# Reading an antibody interface on a NifU C-terminal domain, one mutation at a time

The surface that this antibody covers is mostly helical: small, greasy residues sit among acidic and polar ones. The target is the NIF system FeS cluster assembly NifU C-terminal domain-containing protein, from Bacteria. The binder is an antibody Fv, a VH paired with a VL, and each chain is numbered sequentially from its first residue.

Target sequence: MTQAWDDLPPTREAVESWLDQIRPALVADGGNVELNVVDRDGTVRIALEGACTDCPTRLATLRPGIEEPLREALAGIPAVIAVDS

Starting VH and VL: VH: EVQLVESGPALVKPTQTLTLTCSFSGFSLSTDGENVSWIRQPPGKALEWLALIYRRSGRDYITYSSSLKTRLTISKDTSKSQVVLTMTNMDPVDTATYYCARAIPLSPYVFSGLDLWGRGTLVTVSS VL: QPVLTQPPSASGTPGQRVTISCSGSSSIIGVNLISWYQQVPGTAPKLLIYGNRRRPSGVPDRFSGSKSATSASLAISGLQSEDEADYYCAAWDNGLNPYVVFGGGTKLTVL

Predicted complex (target, then binder):
């Protein structure tokens, strides 16, 4: 079996580095994201946090707004799963 | 149809302030993720990004090129569907075609390609 | 200011596959979304590739993008004479103060 370099799962460090790029803006908007784990298959598990108690839809907006760009930016991520929502 | 059109003077004297207007249609700067950038290109040279105005979480934000930020101001008028760039203390090296453009927002936190460009307006800085 | 480096020129013959590179640091290329633009002289740039590998509507699938940790590539298969143009890569640095950096451009000649 031959696997292209861009099919390899990302390291935890690569995912954390990407999240850190956007985290200051997330925090400024009253949210946050924590990396739980990067599985062996590349599945990324994240915890999304919202500080705005009066805007429950903010978490729903943050979730898809992080997952698609993360998968586009880093190769080898078959899924992004939110844990402990 | 979604469009961007630049307008402003074709000729500016050294030390004067340049004011450029980007008139847009088919989208609004009142929705999260919507944005306008200014980019310039001196004749025969590479593209250079200047400034961005965008909307995130119900608020407007601005970023300027670090090398030019003391000379640049960007603002918007949503009622006129316009974005305005001013650049102070113009010099002959600032002669360029100036473009306004819009980036694809994958989310309000992540931009990608500039999918819509105006036709550009040539600004010559000469005595 | 981060730098994206492109070869100043590239060439190919009709029907060939040509690749244009865009290199930079892993902090610029590795974590950021890459886009590619075609500019025919005297015209505004046109988006060819965004999000590292996605094509906007109307861009033929013979244009493709790929990325590694320190390099991005635009590939043009089935080269045509009208592909003669300048090509720019760009990277968005996202975050609290988002901005875009352009490469220096590559002049593609179709022989």
């Amino acid at each position: 079996m031959t696997q292209a370099w861009d099919d390899l799962p990302p390291t935890r460090e690569a995912v954390e580095s990407w999240l850190d790029q956007i985290r200051p803006a997330l925090v400024a908007d009253g949210g946050n994201v924590e990396l739980n784990v990067v599985d062996r298959d590349g599945t990324v598990r994240i915890a999304l946090e919202g500080a705005c108690t009066d805007c429950p839809t903010r978490l729903a907006t943050l979730r898809p707004g992080i997952e698609e760009p993360l998968r586009e930016a880093l190769a080898g991520i078959p899924a992004v799963i939110a844990v402990d929502s | 149809e979604v469009q961007l059109v630049e307008s402003g003077p074709a000729l500016v004297k050294p030390t004067q302030t340049l004011t450029l207007t980007c008139s847009f249609s088919g989208f609004s700067l009142s929705t999260d993720g919507e944005n306008v950038s200014w980019i310039r290109q001196p004749p025969g040279k590479a593209l250079e990004w200047l400034a961005l105005i965008y909307r995130r979480s119900g608020r407007d934000y601005i970023t300027y090129s670090s090398s030019l930020k003391t000379r640049l101001t960007i603002s918007k008028d949503t009622s006129k569907s316009q974005v305005v760039l001013t650049m102070t203390n113009m010099d002959p090296v600032d002669t360029a075609t100036y473009y306004c453009a819009r980036a694809i927002p994958l989310s309000p936190y992540v931009f990608s390609g500039l999918d819509l460009w105006g036709r550009g307006t040539l600004v010559t800085v000469s005595s | 200011q981060p730098v994206l480096t492109q070869p100043p020129s590239a060439s190919g013959t009709p029907g060939q596959r040509v690749t244009i590179s865009c290199s930079g640091s892993s902090s610029i290329i590795g974590v950021n979304l890459i886009s590619w633009y075609q500019q025919v002289p005297g015209t505004a740039p046109k988006l060819l590739i965004y999000g590292n590998r996605r094509r906007p509507s109307g861009v033929p699938d013979r244009f493709s993008g790929s990325k590694s940790a320190t390099s991005a590539s635009l590939a043009i298969s089935g080269l045509q004479s009208e592909d003669e143009a300048d090509y720019y890569c760009a990277a968005w640095d996202n975050g609290l103060n988002p901005y875009v950096v352009f490469g220096g451009g590559t002049k593609l000649t179709v022989l």

Structures and effects alike are computed by a structure prediction model; nothing here is measured, and whether any of these designs really binds is unknown.

On the target, A25, L26, L62 and P69 offer nonpolar surface, D29, E68 and E72 carry negative charge, and W18 and Q21 lie under the VL. In the starting model, VH CDR3 covers the greasy part, VH CDR2 faces D29, and the VL loops reach W18, Q21 and E72. Each variant below is compared with the parent sequence, meaning the best design so far.

## VH S57A, VH Y109Q and VL G95A

Problem: S57 is in VH CDR2, Y109 in VH CDR3 and G95 in VL CDR3. What happens when they become alanine, glutamine and alanine together?

Solution: The variant is computed to be strongly unfavorable, so the parent sequence stays. In the parent, VH S57 hydrogen-bonds to target D29 and R58, while VH Y109 packs on A25, L26, D29 and L62 and also hydrogen-bonds to D29. VL G95 only grazes the target. The variant's pose is too uncertain to read new contacts. Losing the aromatic ring and the serine hydroxyl may both matter, but the three mutations cannot be separated.

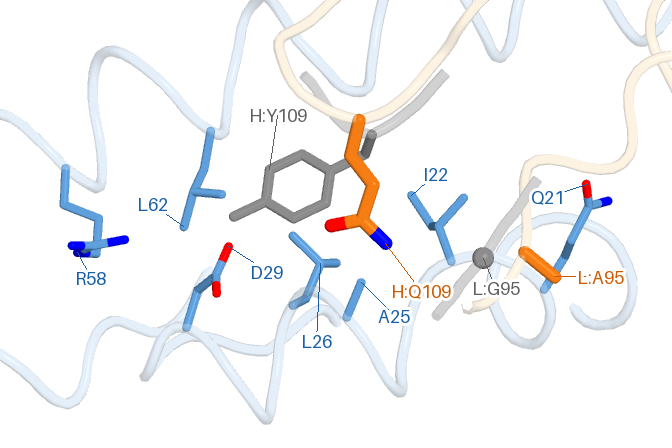
VH Y109Q and VL G95A laid onto the earlier design's pose, near target Q21, A25, L26, D29 and L62; the old side chains are gray, the new ones orange and the target's residues blue. In every panel, a dashed line is a polar contact in that particular model; only those that persist from model to model count as bonds in the text.

## VH R59K and VH Y109F

Problem: R59K, in VH CDR2, keeps a positive charge. Y109F, in VH CDR3, keeps the ring and drops only the hydroxyl. Are such conservative mutations tolerated?

Solution: This pair is computed to be strongly unfavorable, and the parent sequence is kept. VH R59 forms a salt bridge with target D29, and VH Y109 hydrogen-bonds to the same aspartate. No trustworthy placement emerges for the variant. Phenylalanine cannot make the hydroxyl's hydrogen bond, which may contribute, though the share of each mutation is unknown.

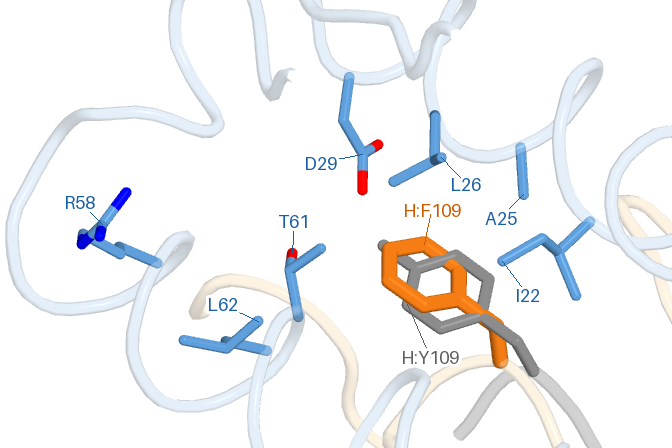
VH Y109F near target I22, A25, L26, D29 and L62.

## VL L33K

Problem: VL L33, in CDR1, packs on target E72 and A73. Would a lysine, with its positive charge, do better beside the glutamate?

Solution: The mutation is computed to be strongly unfavorable, and the parent sequence does not change. The model no longer settles on a reliable pose, so no salt bridge to E72 can be claimed. A likely reason is that a charged side chain poorly replaces a nonpolar one that also rests on A73.

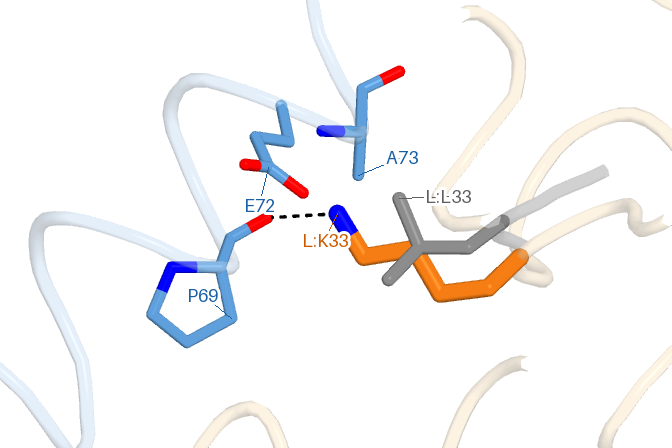
VL L33K near target P69, E72 and A73.

## VH S112A, VL G30L and VL D93Q

Problem: VH S112, in CDR3, has no steady contact with the target. VL G30, in CDR1, lies close to A73 and L74, and VL D93, in CDR3, lies close to Q21. What do alanine, leucine and glutamine do in their places?

Solution: The trio is computed to be favorable and becomes the new parent sequence. VL L30 now packs on target W5 and L74, and VL Q93 hydrogen-bonds to Q21; VH A112 still makes no steady contact. Elsewhere, VH S107 gains packing on P69 but loses its hydrogen bond to the backbone of G65. Leucine plausibly suits L74 because both are nonpolar, but the gain belongs to the three mutations jointly.

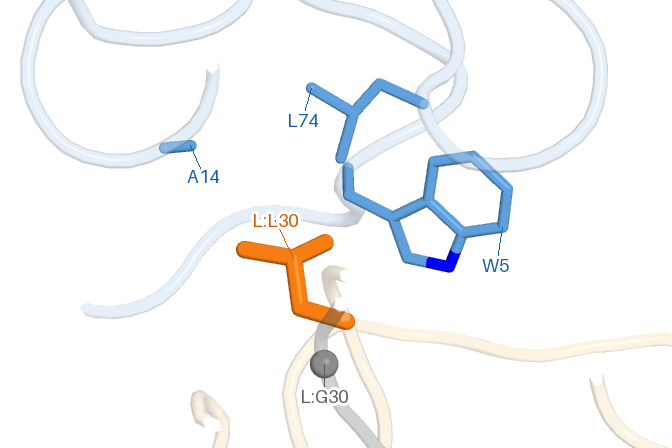
VL G30L near target W5, A14 and L74.

## VL V31L

Problem: VL V31, in CDR1, makes a backbone hydrogen bond to target Q21 in the current parent. Does a slightly longer nonpolar side chain help?

Solution: V31L is computed to be favorable, and it is carried forward. VL L31 packs on target S17, W18 and Q21, and its backbone hydrogen bond now goes to W18. Nearby, VL N94 gains a hydrogen bond to Q21 while VL Q93 loses its own. Leucine's extra reach probably lets it cover more of this patch, and here the mutation stands alone.

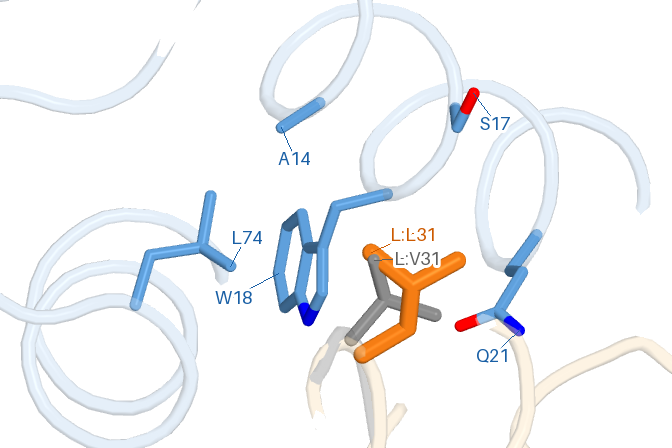
VL V31L near target A14, S17, W18, Q21 and L74.

## VH S107L, VL G51N and VL N94H

Problem: VH S107 sits in CDR3, VL G51 in CDR2 and VL N94 in CDR3. Can a larger side chain at each position add contact?

Solution: The combination is computed to be strongly unfavorable, so the parent sequence stands. VH L107 packs on target G65, I66 and P69, but the serine's hydrogen bond to the backbone of G65 is gone. VL N51 packs on E72, where glycine made only slight contact. VL H94 loses the asparagine's hydrogen bond to Q21 and its packing there. The lost polar contacts may outweigh the added bulk, although no single mutation can be blamed.

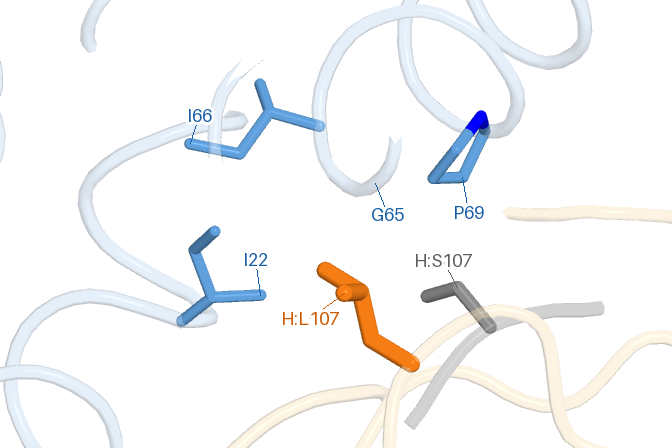
VH S107L near target I22, G65, I66 and P69.

## VH Y109E

Problem: VH Y109 packs on target I22, A25, L26, D29 and G65, and hydrogen-bonds to D29. What if it becomes a glutamate?

Solution: Y109E is computed to be strongly unfavorable, and the parent sequence remains. The variant has no dependable pose. The probable reason is charge: glutamate places a negative group near the negative D29 and among nonpolar residues.

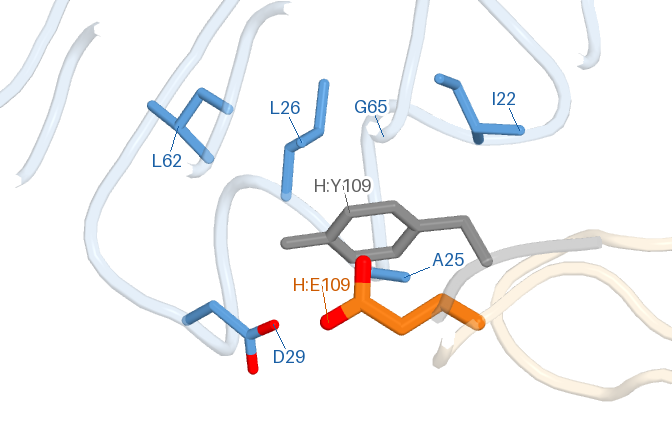
VH Y109E laid onto the earlier design's pose, near target I22, A25, L26, D29, L62 and G65.

## VL I28N and VL G51I

Problem: VL I28, in CDR1, has no steady target contact, and VL G51, in CDR2, is only close to E72. How does the pair of asparagine and isoleucine fare?

Solution: The pair is computed to be favorable, and it becomes the parent sequence. VL N28 still makes no steady contact, while VL I51 packs on target E72. Isoleucine supplies a side chain where glycine has none, which may help, but the two mutations were not tested apart.

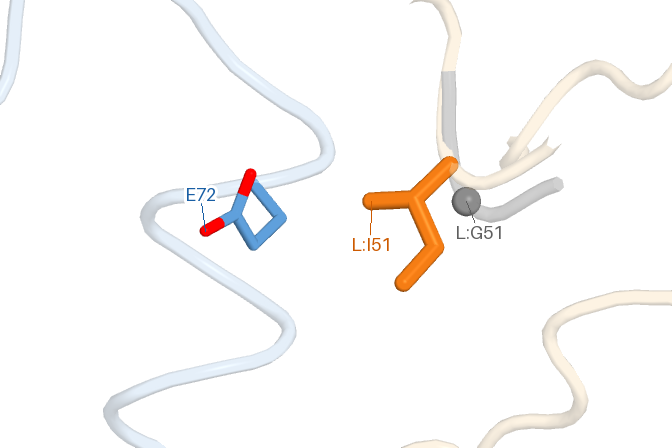
VL G51I near target E72.

## VL L30G, VL L31V and VL G95S

Problem: The first two mutations return CDR1 to its starting residues, and the third adds a side chain in CDR3. Does the VL still hold its ground?

Solution: The trio is computed to be strongly unfavorable, and the parent sequence is retained. VL G30 keeps only slight contact with target A73 and L74. VL V31 packs on L74 but gives up S17, W18 and Q21, along with the backbone hydrogen bond to W18. VL S95 loses the backbone-to-backbone hydrogen bond with Q21. Less nonpolar bulk in CDR1 is a plausible part of the cost; the share due to G95S is unresolved.

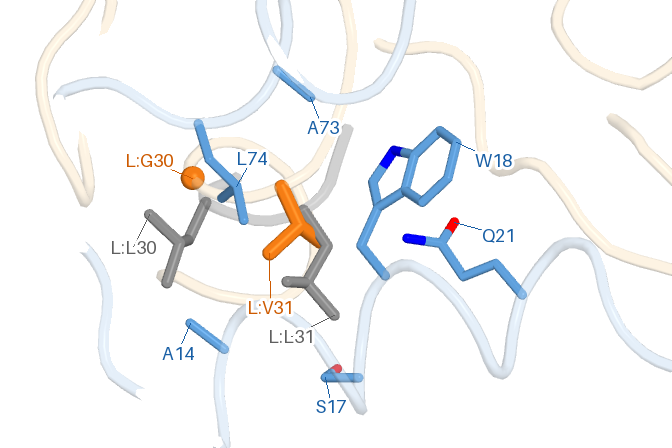
VL L31V and VL L30G near target A14, S17, W18, Q21, A73 and L74.

## VL I51W and VL N52D

Problem: Both residues sit in VL CDR2 and both touch target E72: I51 by packing, N52 by a hydrogen bond to its backbone. What do a large aromatic and an acid do here?

Solution: The double mutation is computed to be strongly unfavorable, leaving the parent sequence in place. The modelled pose is not reliable enough to show new contacts. Aspartate brings negative charge towards the acidic E72, a likely handicap, but tryptophan's bulk may matter too.

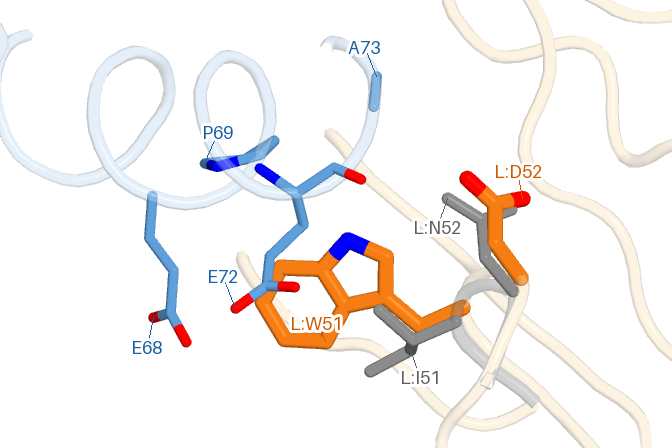
VL I51W and VL N52D laid onto the earlier design's pose, near target E68, P69, E72 and A73.

## VL N52S and VL R53S

Problem: VL R53 neighbours N52 in CDR2 but has no steady target contact. Can both become serine?

Solution: Together they are computed to be strongly unfavorable, and the parent sequence holds. VL S52 loses the hydrogen bond to the backbone of target E72, and VL S53 contacts nothing steadily. VL N94 also loses its hydrogen bond to Q21. Serine is shorter than asparagine, which may explain the lost bond to E72, but this pair does not show which mutation costs more.

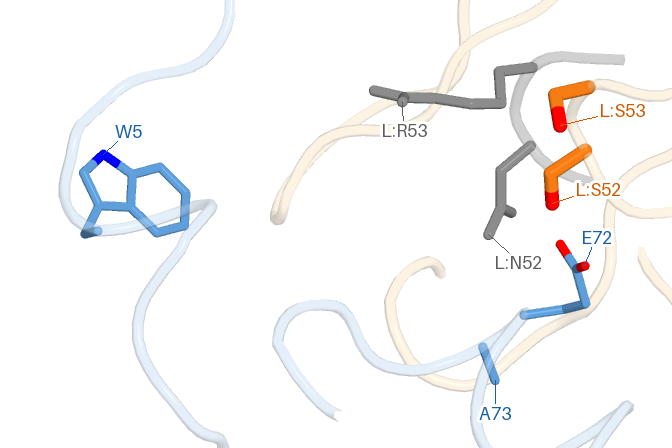
VL N52S and VL R53S near target W5, E72 and A73.

## VH Y109M

Problem: Methionine is nonpolar and flexible. Can it stand in for the tyrosine at VH 109?

Solution: Y109M is computed to be unfavorable, plainly though not drastically, and the parent sequence is kept. VH M109 still packs on target I22, A25, L26 and G65, but it loses L62 and both the packing and the hydrogen bond at D29. Methionine has no hydroxyl or ring, so it likely serves the greasy part of the site and neglects the aspartate.

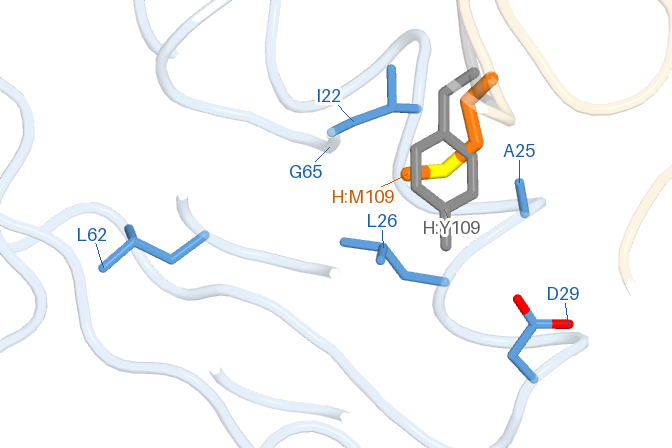
VH Y109M near target I22, A25, L26, D29, L62 and G65.

## VL L30Q

Problem: VL L30 packs on target L74. Does a polar side chain of similar length change anything?

Solution: L30Q is computed to be neutral, and the parent sequence is not replaced. VL Q30 still packs on L74, and VH R56 gains packing on A25. Similar size probably lets glutamine keep the contact.

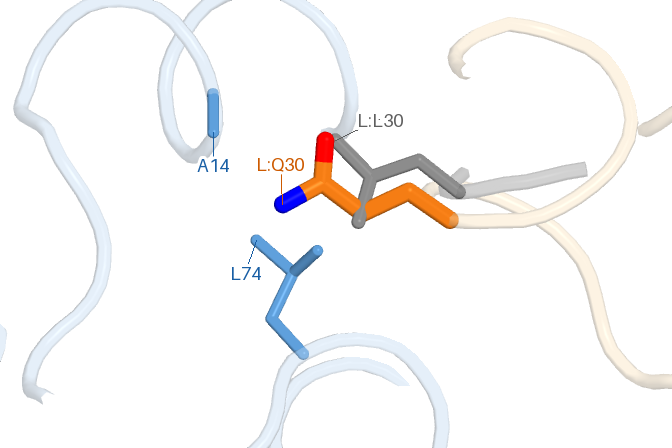
VL L30Q near target A14 and L74.

## VL R53S

Problem: VL R53, in CDR2, has no steady target contact. Is it free to become serine on its own?

Solution: No: R53S is computed to be strongly unfavorable, and the parent sequence stays. Serine makes no steady contact either. Elsewhere, VH L106 loses packing on target E68, and VH Y109 loses packing on D29. These shifts accompany the drop, but the contacts do not explain its size.

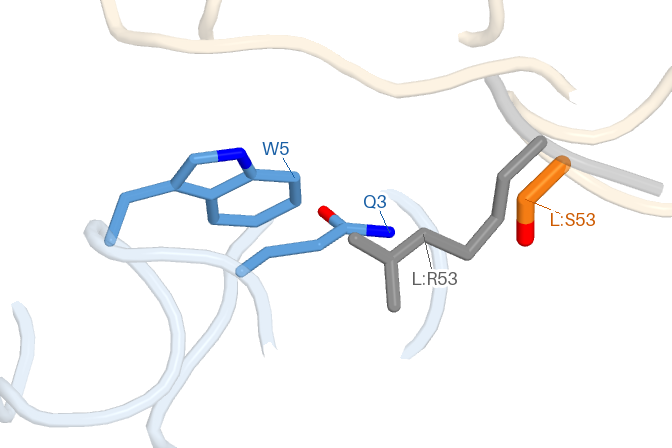
VL R53S near target Q3 and W5.

## VL L31I, VL I51G and VL G95P

Problem: One mutation reshapes a nonpolar side chain in CDR1, one removes a side chain in CDR2, and one puts proline in CDR3. What is the joint effect?

Solution: The trio is computed to be strongly unfavorable, and the parent sequence is unchanged. At stake are VL L31's packing on target S17, W18 and Q21, VL I51's packing on E72, and VL G95's backbone-to-backbone hydrogen bond with Q21. With no dependable pose, their fate is unclear. Proline's rigidity may disturb the loop, but the blame cannot be divided.

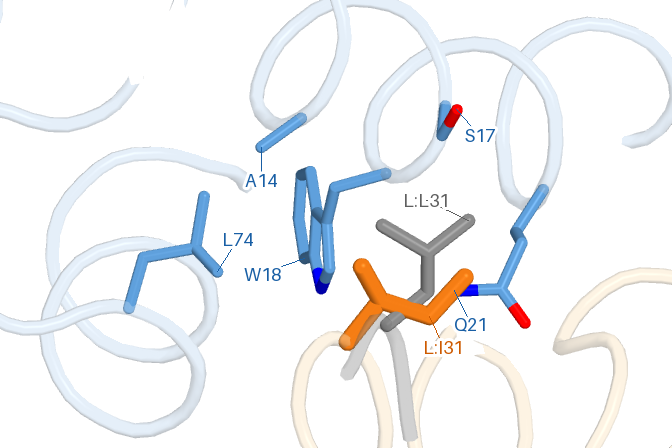
VL L31I near target A14, S17, W18, Q21 and L74.

## The best design and what this target wants

The best design is the parent sequence formed when VL I28N and G51I joined VH S112A and VL G30L, D93Q and V31L. It is computed to be strongly favorable against the start.

Final VH and VL: VH: EVQLVESGPALVKPTQTLTLTCSFSGFSLSTDGENVSWIRQPPGKALEWLALIYRRSGRDYITYSSSLKTRLTISKDTSKSQVVLTMTNMDPVDTATYYCARAIPLSPYVFAGLDLWGRGTLVTVSS VL: QPVLTQPPSASGTPGQRVTISCSGSSSNILLNLISWYQQVPGTAPKLLIYINRRRPSGVPDRFSGSKSATSASLAISGLQSEDEADYYCAAWQNGLNPYVVFGGGTKLTVL

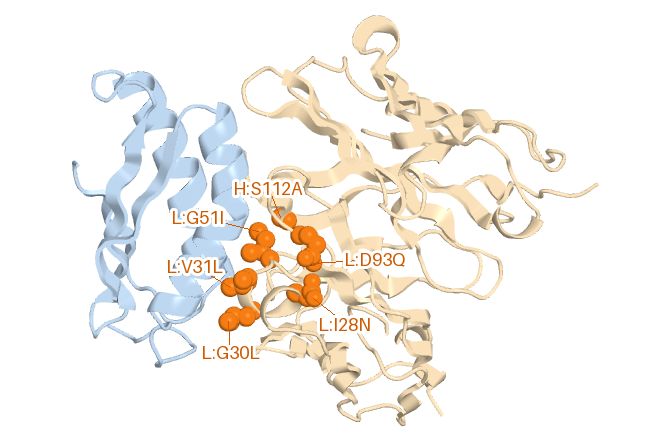
The whole final complex, with the target pale blue, the binder pale orange and the side chains that differ from the start shown as orange spheres.

The predictions favor a binder that meets target D29 with polar or positive groups and covers the nonpolar surface beside it. VH 109 carries much of this: tyrosine does both jobs, methionine does one, and glutamate is strongly disfavored. Glutamine and phenylalanine also fared badly, but only alongside other mutations. VH R56 and S57 also meet D29 in the final model.

On the VL side, position 31 favors leucine over valine, covering target S17, W18 and Q21. Position 33 wants a nonpolar residue against E72 and A73; lysine is disfavored. Position 30 accepts leucine or glutamine against L74. In CDR2, isoleucine at 51 and asparagine at 52 both meet E72 in the best model, though their replacements were tested only in company. R53 is best kept, for reasons the contacts leave open. Glycine at 95 also looks worth keeping, since alanine, serine and proline each appeared only in disfavored combinations.

What to avoid, then, is negative charge near D29, the loss of nonpolar cover at VL 31 and 33, and the assumption that a residue without target contact is free to change.